Engineer: A lone histidine sits among the methionines and leucines of this largely helical site, on a Paenibacillus flagellar protein.

The target sequence is MSVQSLVNLLEQLDVAHKYMLDLAILKKKAVMDNNVDSLIRLMNQETKGMKQIELLEQQRVSEAQQFLQACGIKSQLNLTLTEISRLVFDIEDKQKLLQIQKQLSETMTQLKEANDLNQKLMEQSLSFIDYSLEVMVGRPNQEATYQHPSERNSGLGSRAGIFDSRA

The starting 64-residue minibinder is MIRKRREAFDSDYGSVDGPSGGAEIEQIMEKKEALKLLKRQQDYFGDIWDRWFEWWTDKIIREE

Structure prediction before any mutation:
Amino acid sequence: MSVQSLVNLLEQLDVAHKYMLDLAILKKKAVMDNNVDSLIRLMNQETKGMKQIELLEQQRVSEAQQFLQACGIKSQLNLTLTEISRLVFDIEDKQKLLQIQKQLSETMTQLKEANDLNQKLMEQSLSFIDYSLEVMVGRPNQEATYQHPSERNSGLGSRAGIFDSRA
Amino acid sequence: MIRKRREAFDSDYGSVDGPSGGAEIEQIMEKKEALKLLKRQQDYFGDIWDRWFEWWTDKIIREE
Repeated sequence: MSVQSLVNLLEQLDVAHKYMLDLAILKKKAVMDNNVDSLIRLMNQETKGMKQIELLEQQRVSEAQQFLQACGIKSQLNLTLTEISRLVFDIEDKQKLLQIQKQLSETMTQLKEANDLNQKLMEQSLSFIDYSLEVMVGRPNQEATYQHPSERNSGLGSRAGIFDSRA
Repeated sequence: MIRKRREAFDSDYGSVDGPSGGAEIEQIMEKKEALKLLKRQQDYFGDIWDRWFEWWTDKIIREE
């Protein structure tokens, strides 16, 4: 197995992670807009992208193991890309491997930062909503109103059915 | 409109029938429940992703 096959898989992994980065950028806007429908769609796309990455990683592990085996090495642990590069003697192949290693590190750093930001933004959106509700619901006179509208009800289940979907 | 708090629950003027605090509160609560469900899914996604980033950083790239 050649190192070029491993480099090709690493390039495909980089493209797949860049796709996830694109989704994370769109998700940031959806979180800031509290756009539930966009969030659902983007999170479904993220799940599909993660499955693609999982499949590519399985192939990468297999290719790396086959490369090591062709080099006569029985590794019990996954070697890092740096360690694998030290087993590559053709200077052009070694440089390609180190170049994609650097590119992947940059892509992964950007994606981690984007995902961390989206987690924080979603927590902040929920905290604002919680705070707004506490201010509004803490008014002492609202409690009975809530329970009474269910009187016979239509207000709840029937018609309006989704009574609150009128928004 | 319930302004302020004084609502005397309306023994005064009725122009508070429209977008009362109750209706606005219900819309906010519905959005909150939807976002809470999406936050749980995002936390599950984030946990998987954090383990993936640790795997890549520690085992594949090994940054110092």

Analyst: That is target His17, beside the binder's long second helix. All structures and binding effects here are computed, not observed. Mutated residues are the binder's, and their contact partners are the target's.

Engineer: Would you expect Leu35Phe with Ile61Tyr to destabilise the complex?

Analyst: No, predicted stability stays about the same. Phe35 keeps Leu126 and trades Val36 for neighbours including Leu39 and Ile129, while Tyr61 only grazes Gln101 and Ser105. Gains and losses may cancel.

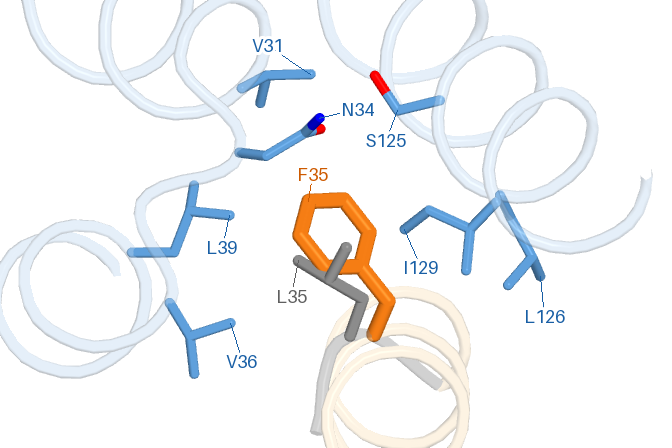
Leu35Phe near target Leu39, Leu126 and Ile129, with the old side chain gray, the new orange and target residues blue. These views use one predicted model apiece and draw its polar contacts as dashes; some don't hold up in repeat predictions, and the text doesn't count them.

Engineer: Would Leu38Met with Lys59His make the binder better?

Analyst: Probably not; the prediction looks unchanged. Methionine, also hydrophobic, keeps Leu39, Ile40 and Met43 but loses Val36. Position 59 hardly reaches the target either way.

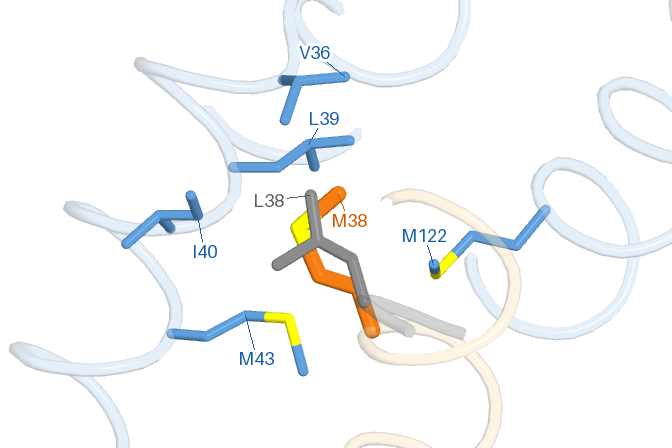
Leu38Met beside target Val36, Leu39, Ile40 and Met43.

Engineer: What's the binding verdict on Lys39Arg with Arg62Asn?

Analyst: Indifferent: no real predicted change. Arg39 preserves the positive charge and the contacts with Met122, Glu123 and Leu126. Asn62 exchanges a salt bridge to Glu83 for a backbone hydrogen bond to Thr82.

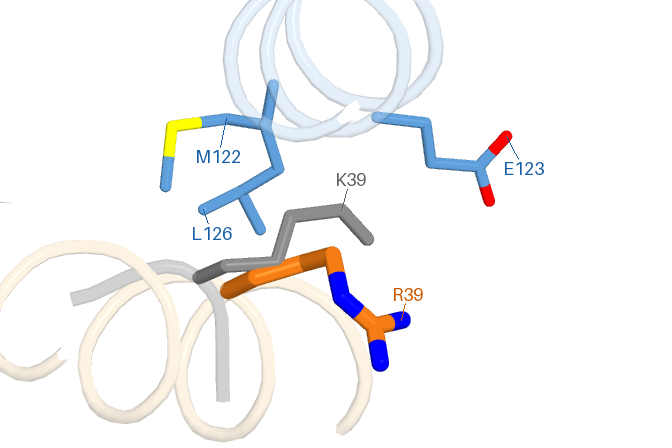
Lys39Arg beside target Met122, Glu123 and Leu126.

Engineer: Does Ile60Pro with Ile61Tyr tend to improve or spoil binding?

Analyst: It is predicted to spoil it. Both positions lose steady contact, and the binder shifts. Ile60 shares a backbone hydrogen bond with Leu81; proline lacks an amide hydrogen and distorts helices, making it the likelier cause.

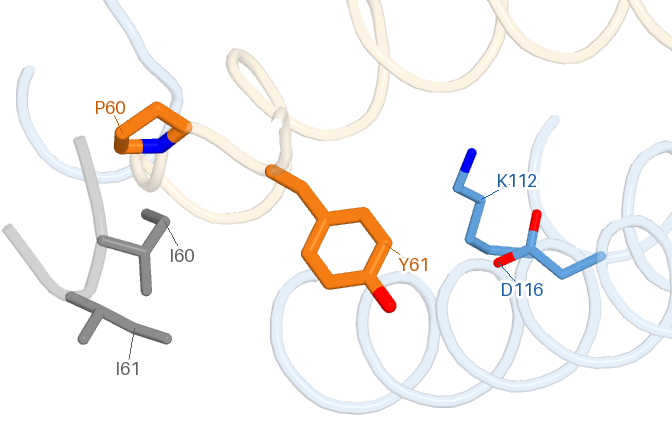
Ile60Pro and Ile61Tyr, with the old binder laid onto the new pose and target Lys112 and Asp116 drawn.

Engineer: Would Lys31Glu with Glu63Gln destabilise the complex?

Analyst: No, stability likely stays the same. Position 31 leaves Asn34 and just brushes Val36, while 63 has no lasting partner before or after. Neither charge seems essential here.

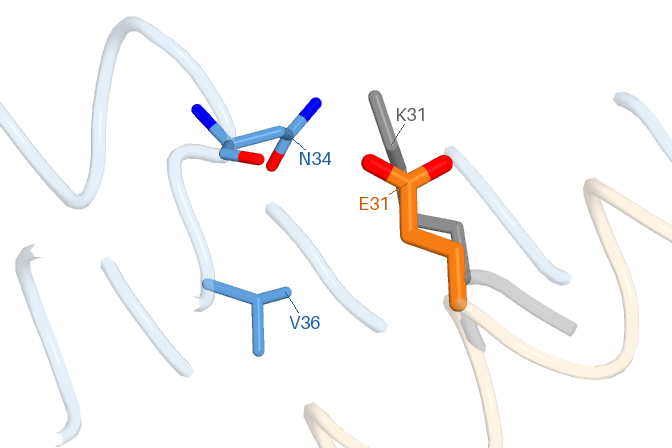
Lys31Glu near target Asn34 and Val36.

Engineer: Would Glu26Gln with Asp43Pro be an improvement?

Analyst: Probably not; the prediction is far worse. Position 26 has no steady contact, and Asp43 has only a faint one with Gln119 to lose. Proline may disrupt the binding helix, though the pair leaves the cause uncertain.

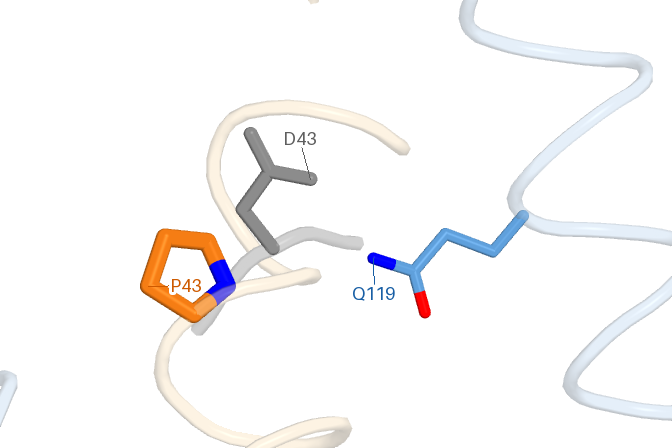
Asp43Pro near target Gln119.

Engineer: What's the verdict on Trp49Tyr with Trp55Phe?

Analyst: Favorable: stronger predicted binding, so this design becomes the reference. Tyr49 keeps Leu111, leaves His17, reaches Met20, Met50 and Asn115, and hydrogen-bonds to Glu46. Phe55 rests against Glu57, losing tryptophan's hydrogen bond. The smaller rings may let the helix settle differently, but neither earns the credit alone.

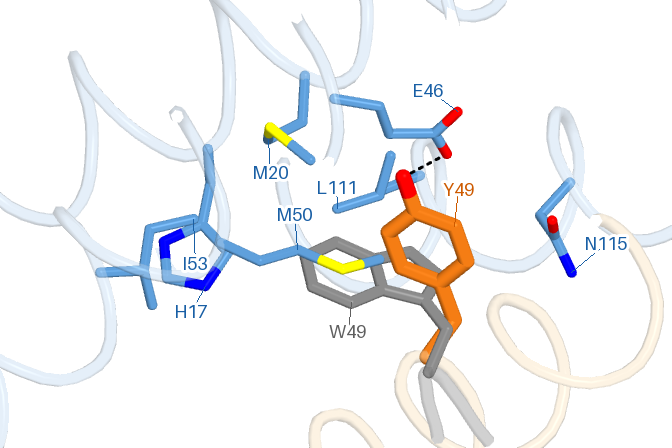
Trp49Tyr among target His17, Met20, Glu46, Met50 and Leu111.

Engineer: Does Ile2Met with Gln42Ile help or hurt?

Analyst: It is predicted to help, and the reference now carries both. Position 2 stays out of steady contact. Ile42 gives up glutamine's hydrogen bonds to Lys27 and Asn115, keeps Gln119 and Met122, and adds Met43. A hydrophobic side chain plausibly suits that space between methionines.

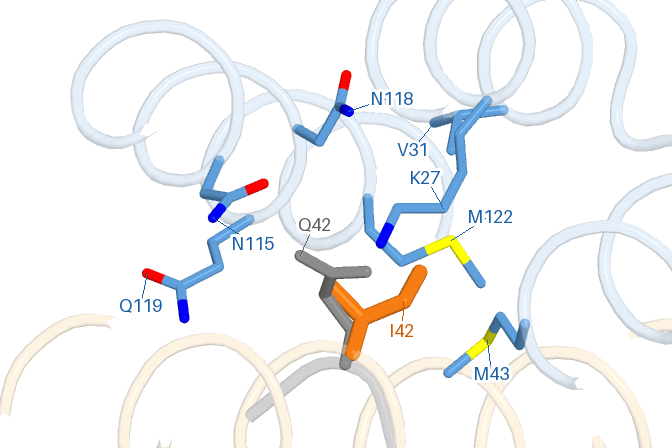
Gln42Ile among target Lys27, Met43, Asn115, Gln119 and Met122.

Engineer: Would you expect Arg6Tyr with Lys39Ile to destabilise the complex?

Analyst: Yes, the predicted loss is large. In the current reference, Arg6 touches Met136 and hydrogen-bonds to the Ser132 backbone; tyrosine does neither. Ile39 keeps Met122 and Leu126 but cannot form lysine's salt bridge to Glu123. Either loss could matter.

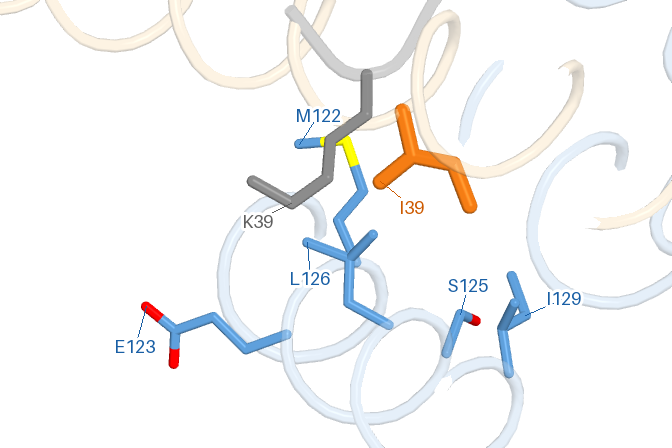
Lys39Ile beside target Met122, Glu123 and Leu126.

Engineer: Would Arg5Leu with Leu38Ala make the binder better?

Analyst: Probably not; it is modelled as worse. Position 5 has no steady partner. Ala38 reaches Leu39 and Met43 but loses Val36 and Ile40, and binder Leu35 also leaves Val36. A methyl group may underfill this hydrophobic patch.

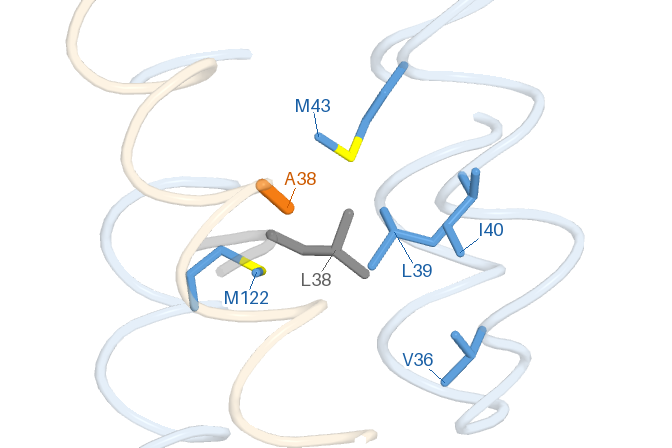
Leu38Ala beside target Val36, Leu39, Ile40 and Met43.

Engineer: What's the verdict on Leu38Val with Ile60Val?

Analyst: Indifferent: predicted binding holds. Val60 preserves the packing and backbone bond with Leu81. Val38 touches the same residues as alanine, so its partners don't explain the difference; its extra bulk might.

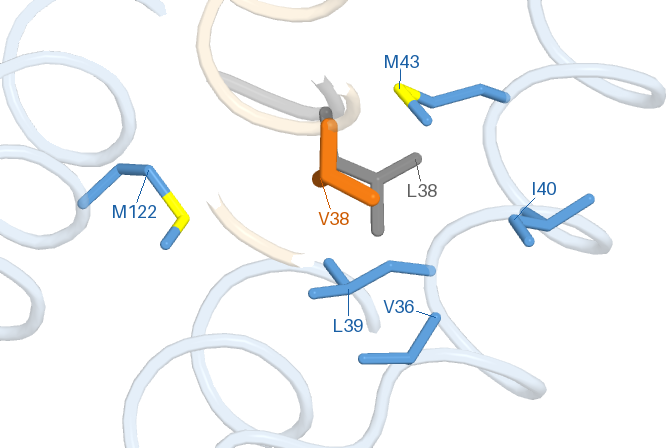
Leu38Val beside target Val36, Leu39, Ile40 and Met43.

Engineer: Does Lys39Val with Phe45Ala improve or spoil binding?

Analyst: It is predicted to spoil it badly, and no reliable bound arrangement emerges. The mutations remove the charge that pairs with Glu123 and the ring lying against Met20, Glu46 and Asn115. Losing both supports may be too much.

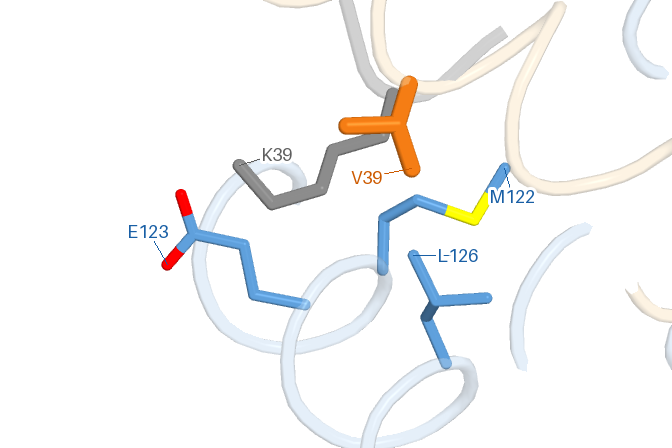
Lys39Val with target Met122, Glu123 and Leu126.

Engineer: Would Phe53Glu with Ile60Tyr destabilise the complex?

Analyst: Yes, severely, in the prediction. Glu53 loses Thr109 and puts a charge beside Met108, where a ring probably fits better. Tyr60 hydrogen-bonds to Leu81 and Thr82, but the binder shifts and Ile60's packing against Leu81 is gone.

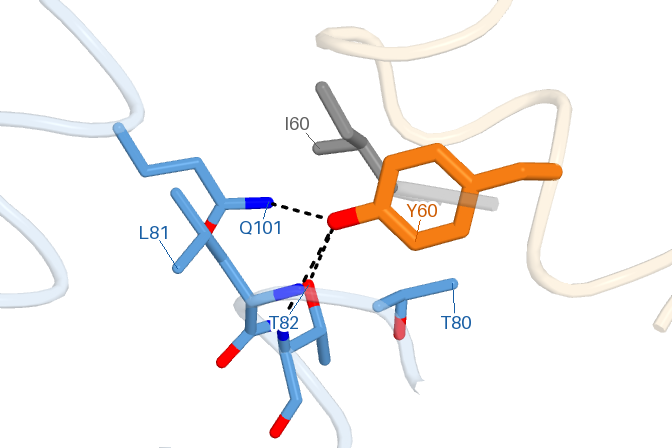
Ile60Tyr near target Thr80, Leu81 and Thr82, with the old binder laid onto the new pose.

Engineer: Would Glu26Gln with Asp43Lys make a better binder?

Analyst: Probably not; it is predicted to be far worse. Neither new residue holds a contact, so direct interactions don't explain it. The proline design also carries Glu26Gln and replaces Asp43, so losing either acid could be responsible.

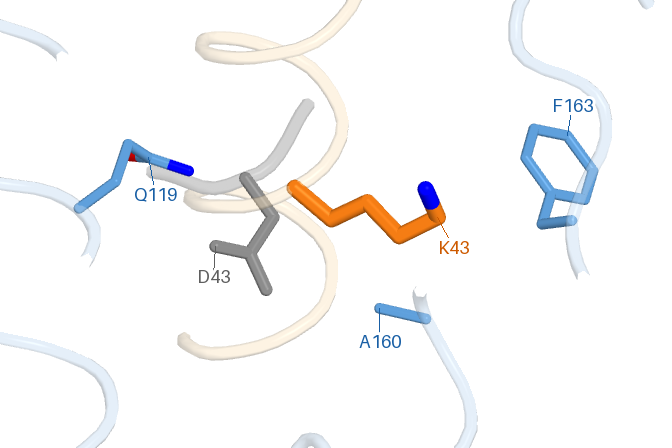
Asp43Lys with target Gln119, Ala160 and Phe163.

Engineer: What's the verdict on Phe45His with Tyr49Phe?

Analyst: Indifferent: little predicted change. In the reference, Tyr49 now touches His17 and hydrogen-bonds to the Met108 backbone. Phe49 loses both but keeps Leu111 and Lys112. His45 gains hydrogen bonds to Glu46 and Thr47, perhaps compensating.

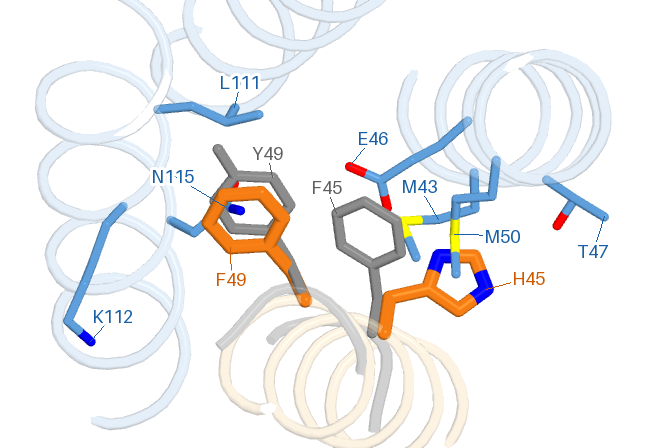
Phe45His and Tyr49Phe near target Glu46, Thr47, Leu111 and Lys112.

Engineer: Does Asp47Phe with Tyr49His help or hurt?

Analyst: It is expected to hurt greatly. Phe47 only skims Gln119, probably leaving its ring exposed. His49 keeps Leu111 and gains Asn115 but loses His17, Met108 and Lys112. It may be too small and polar here.

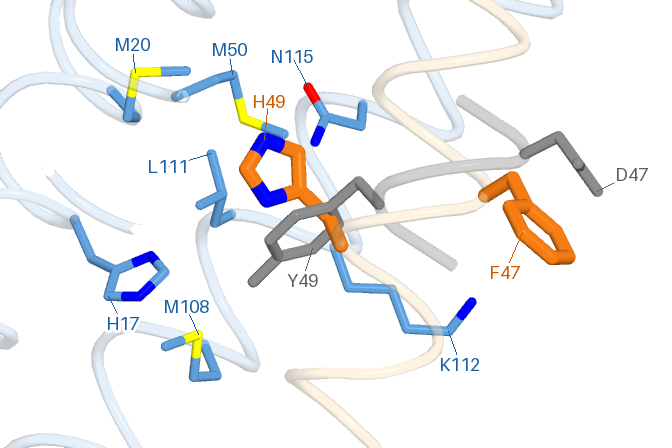
Asp47Phe and Tyr49His, with target His17, Met108, Leu111 and Asn115.

Engineer: Would Glu26Asp with Ile48Gln destabilise the complex?

Analyst: Yes, it is likely destabilised. Gln48 makes more contact with Met50 than isoleucine, while binder Tyr49 loses packing against Met108. Position 26 still has no steady partner. The contacts explain little, though aspartate generally suits helices less than glutamate.

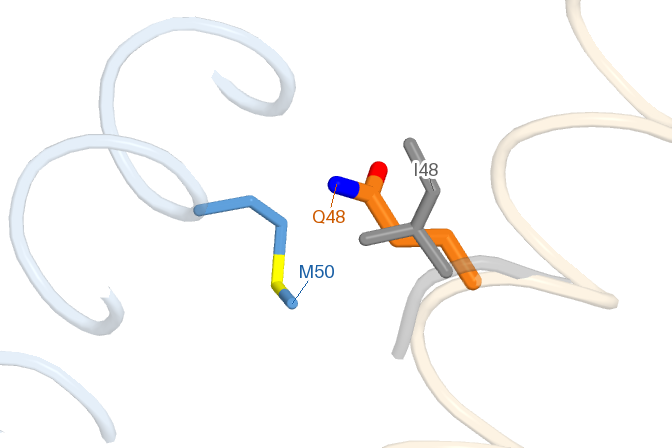
Ile48Gln beside target Met50.

Engineer: Which design is best overall?

Analyst: The one carrying Ile2Met, Gln42Ile, Trp49Tyr and Trp55Phe. It is predicted to be far better than the start, with a confidently modelled interface.

Its sequence is MMRKRREAFDSDYGSVDGPSGGAEIEQIMEKKEALKLLKRQIDYFGDIYDRWFEFWTDKIIREE

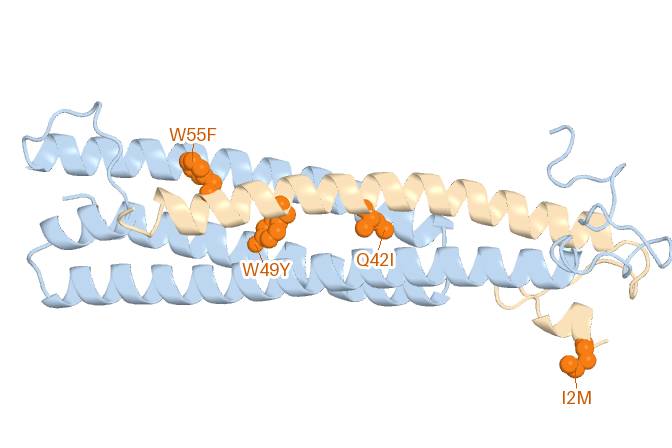
The final complex, target pale blue and binder pale orange, with side chains that differ from the start as orange spheres.

Engineer: So what does this target want from a binder?

Analyst: The predictions favor a long helix with a mostly hydrophobic face. Binder Leu35 and Leu38 cover the patch around target Val36, with methionine or valine tolerated at 38. Ile42 fits between target Met43 and Met122. Rings belong at binder 45, 49 and 53, with tyrosine or phenylalanine at 49. Binder Trp52 and Trp56, never varied, lie against target His17 and Leu104 respectively.

They also favor a long, positive side chain at binder 39 facing target Glu123, Arg6 near target Ser132, and isoleucine or valine at 60 against target Leu81.

Paired mutations blur the blame, but the predictions argue against proline in the binding helix, alanine at 38 or 45, histidine at 49 and glutamate at 53. They also favor keeping binder Glu26, Asp43 and Asp47, although these scarcely meet the target.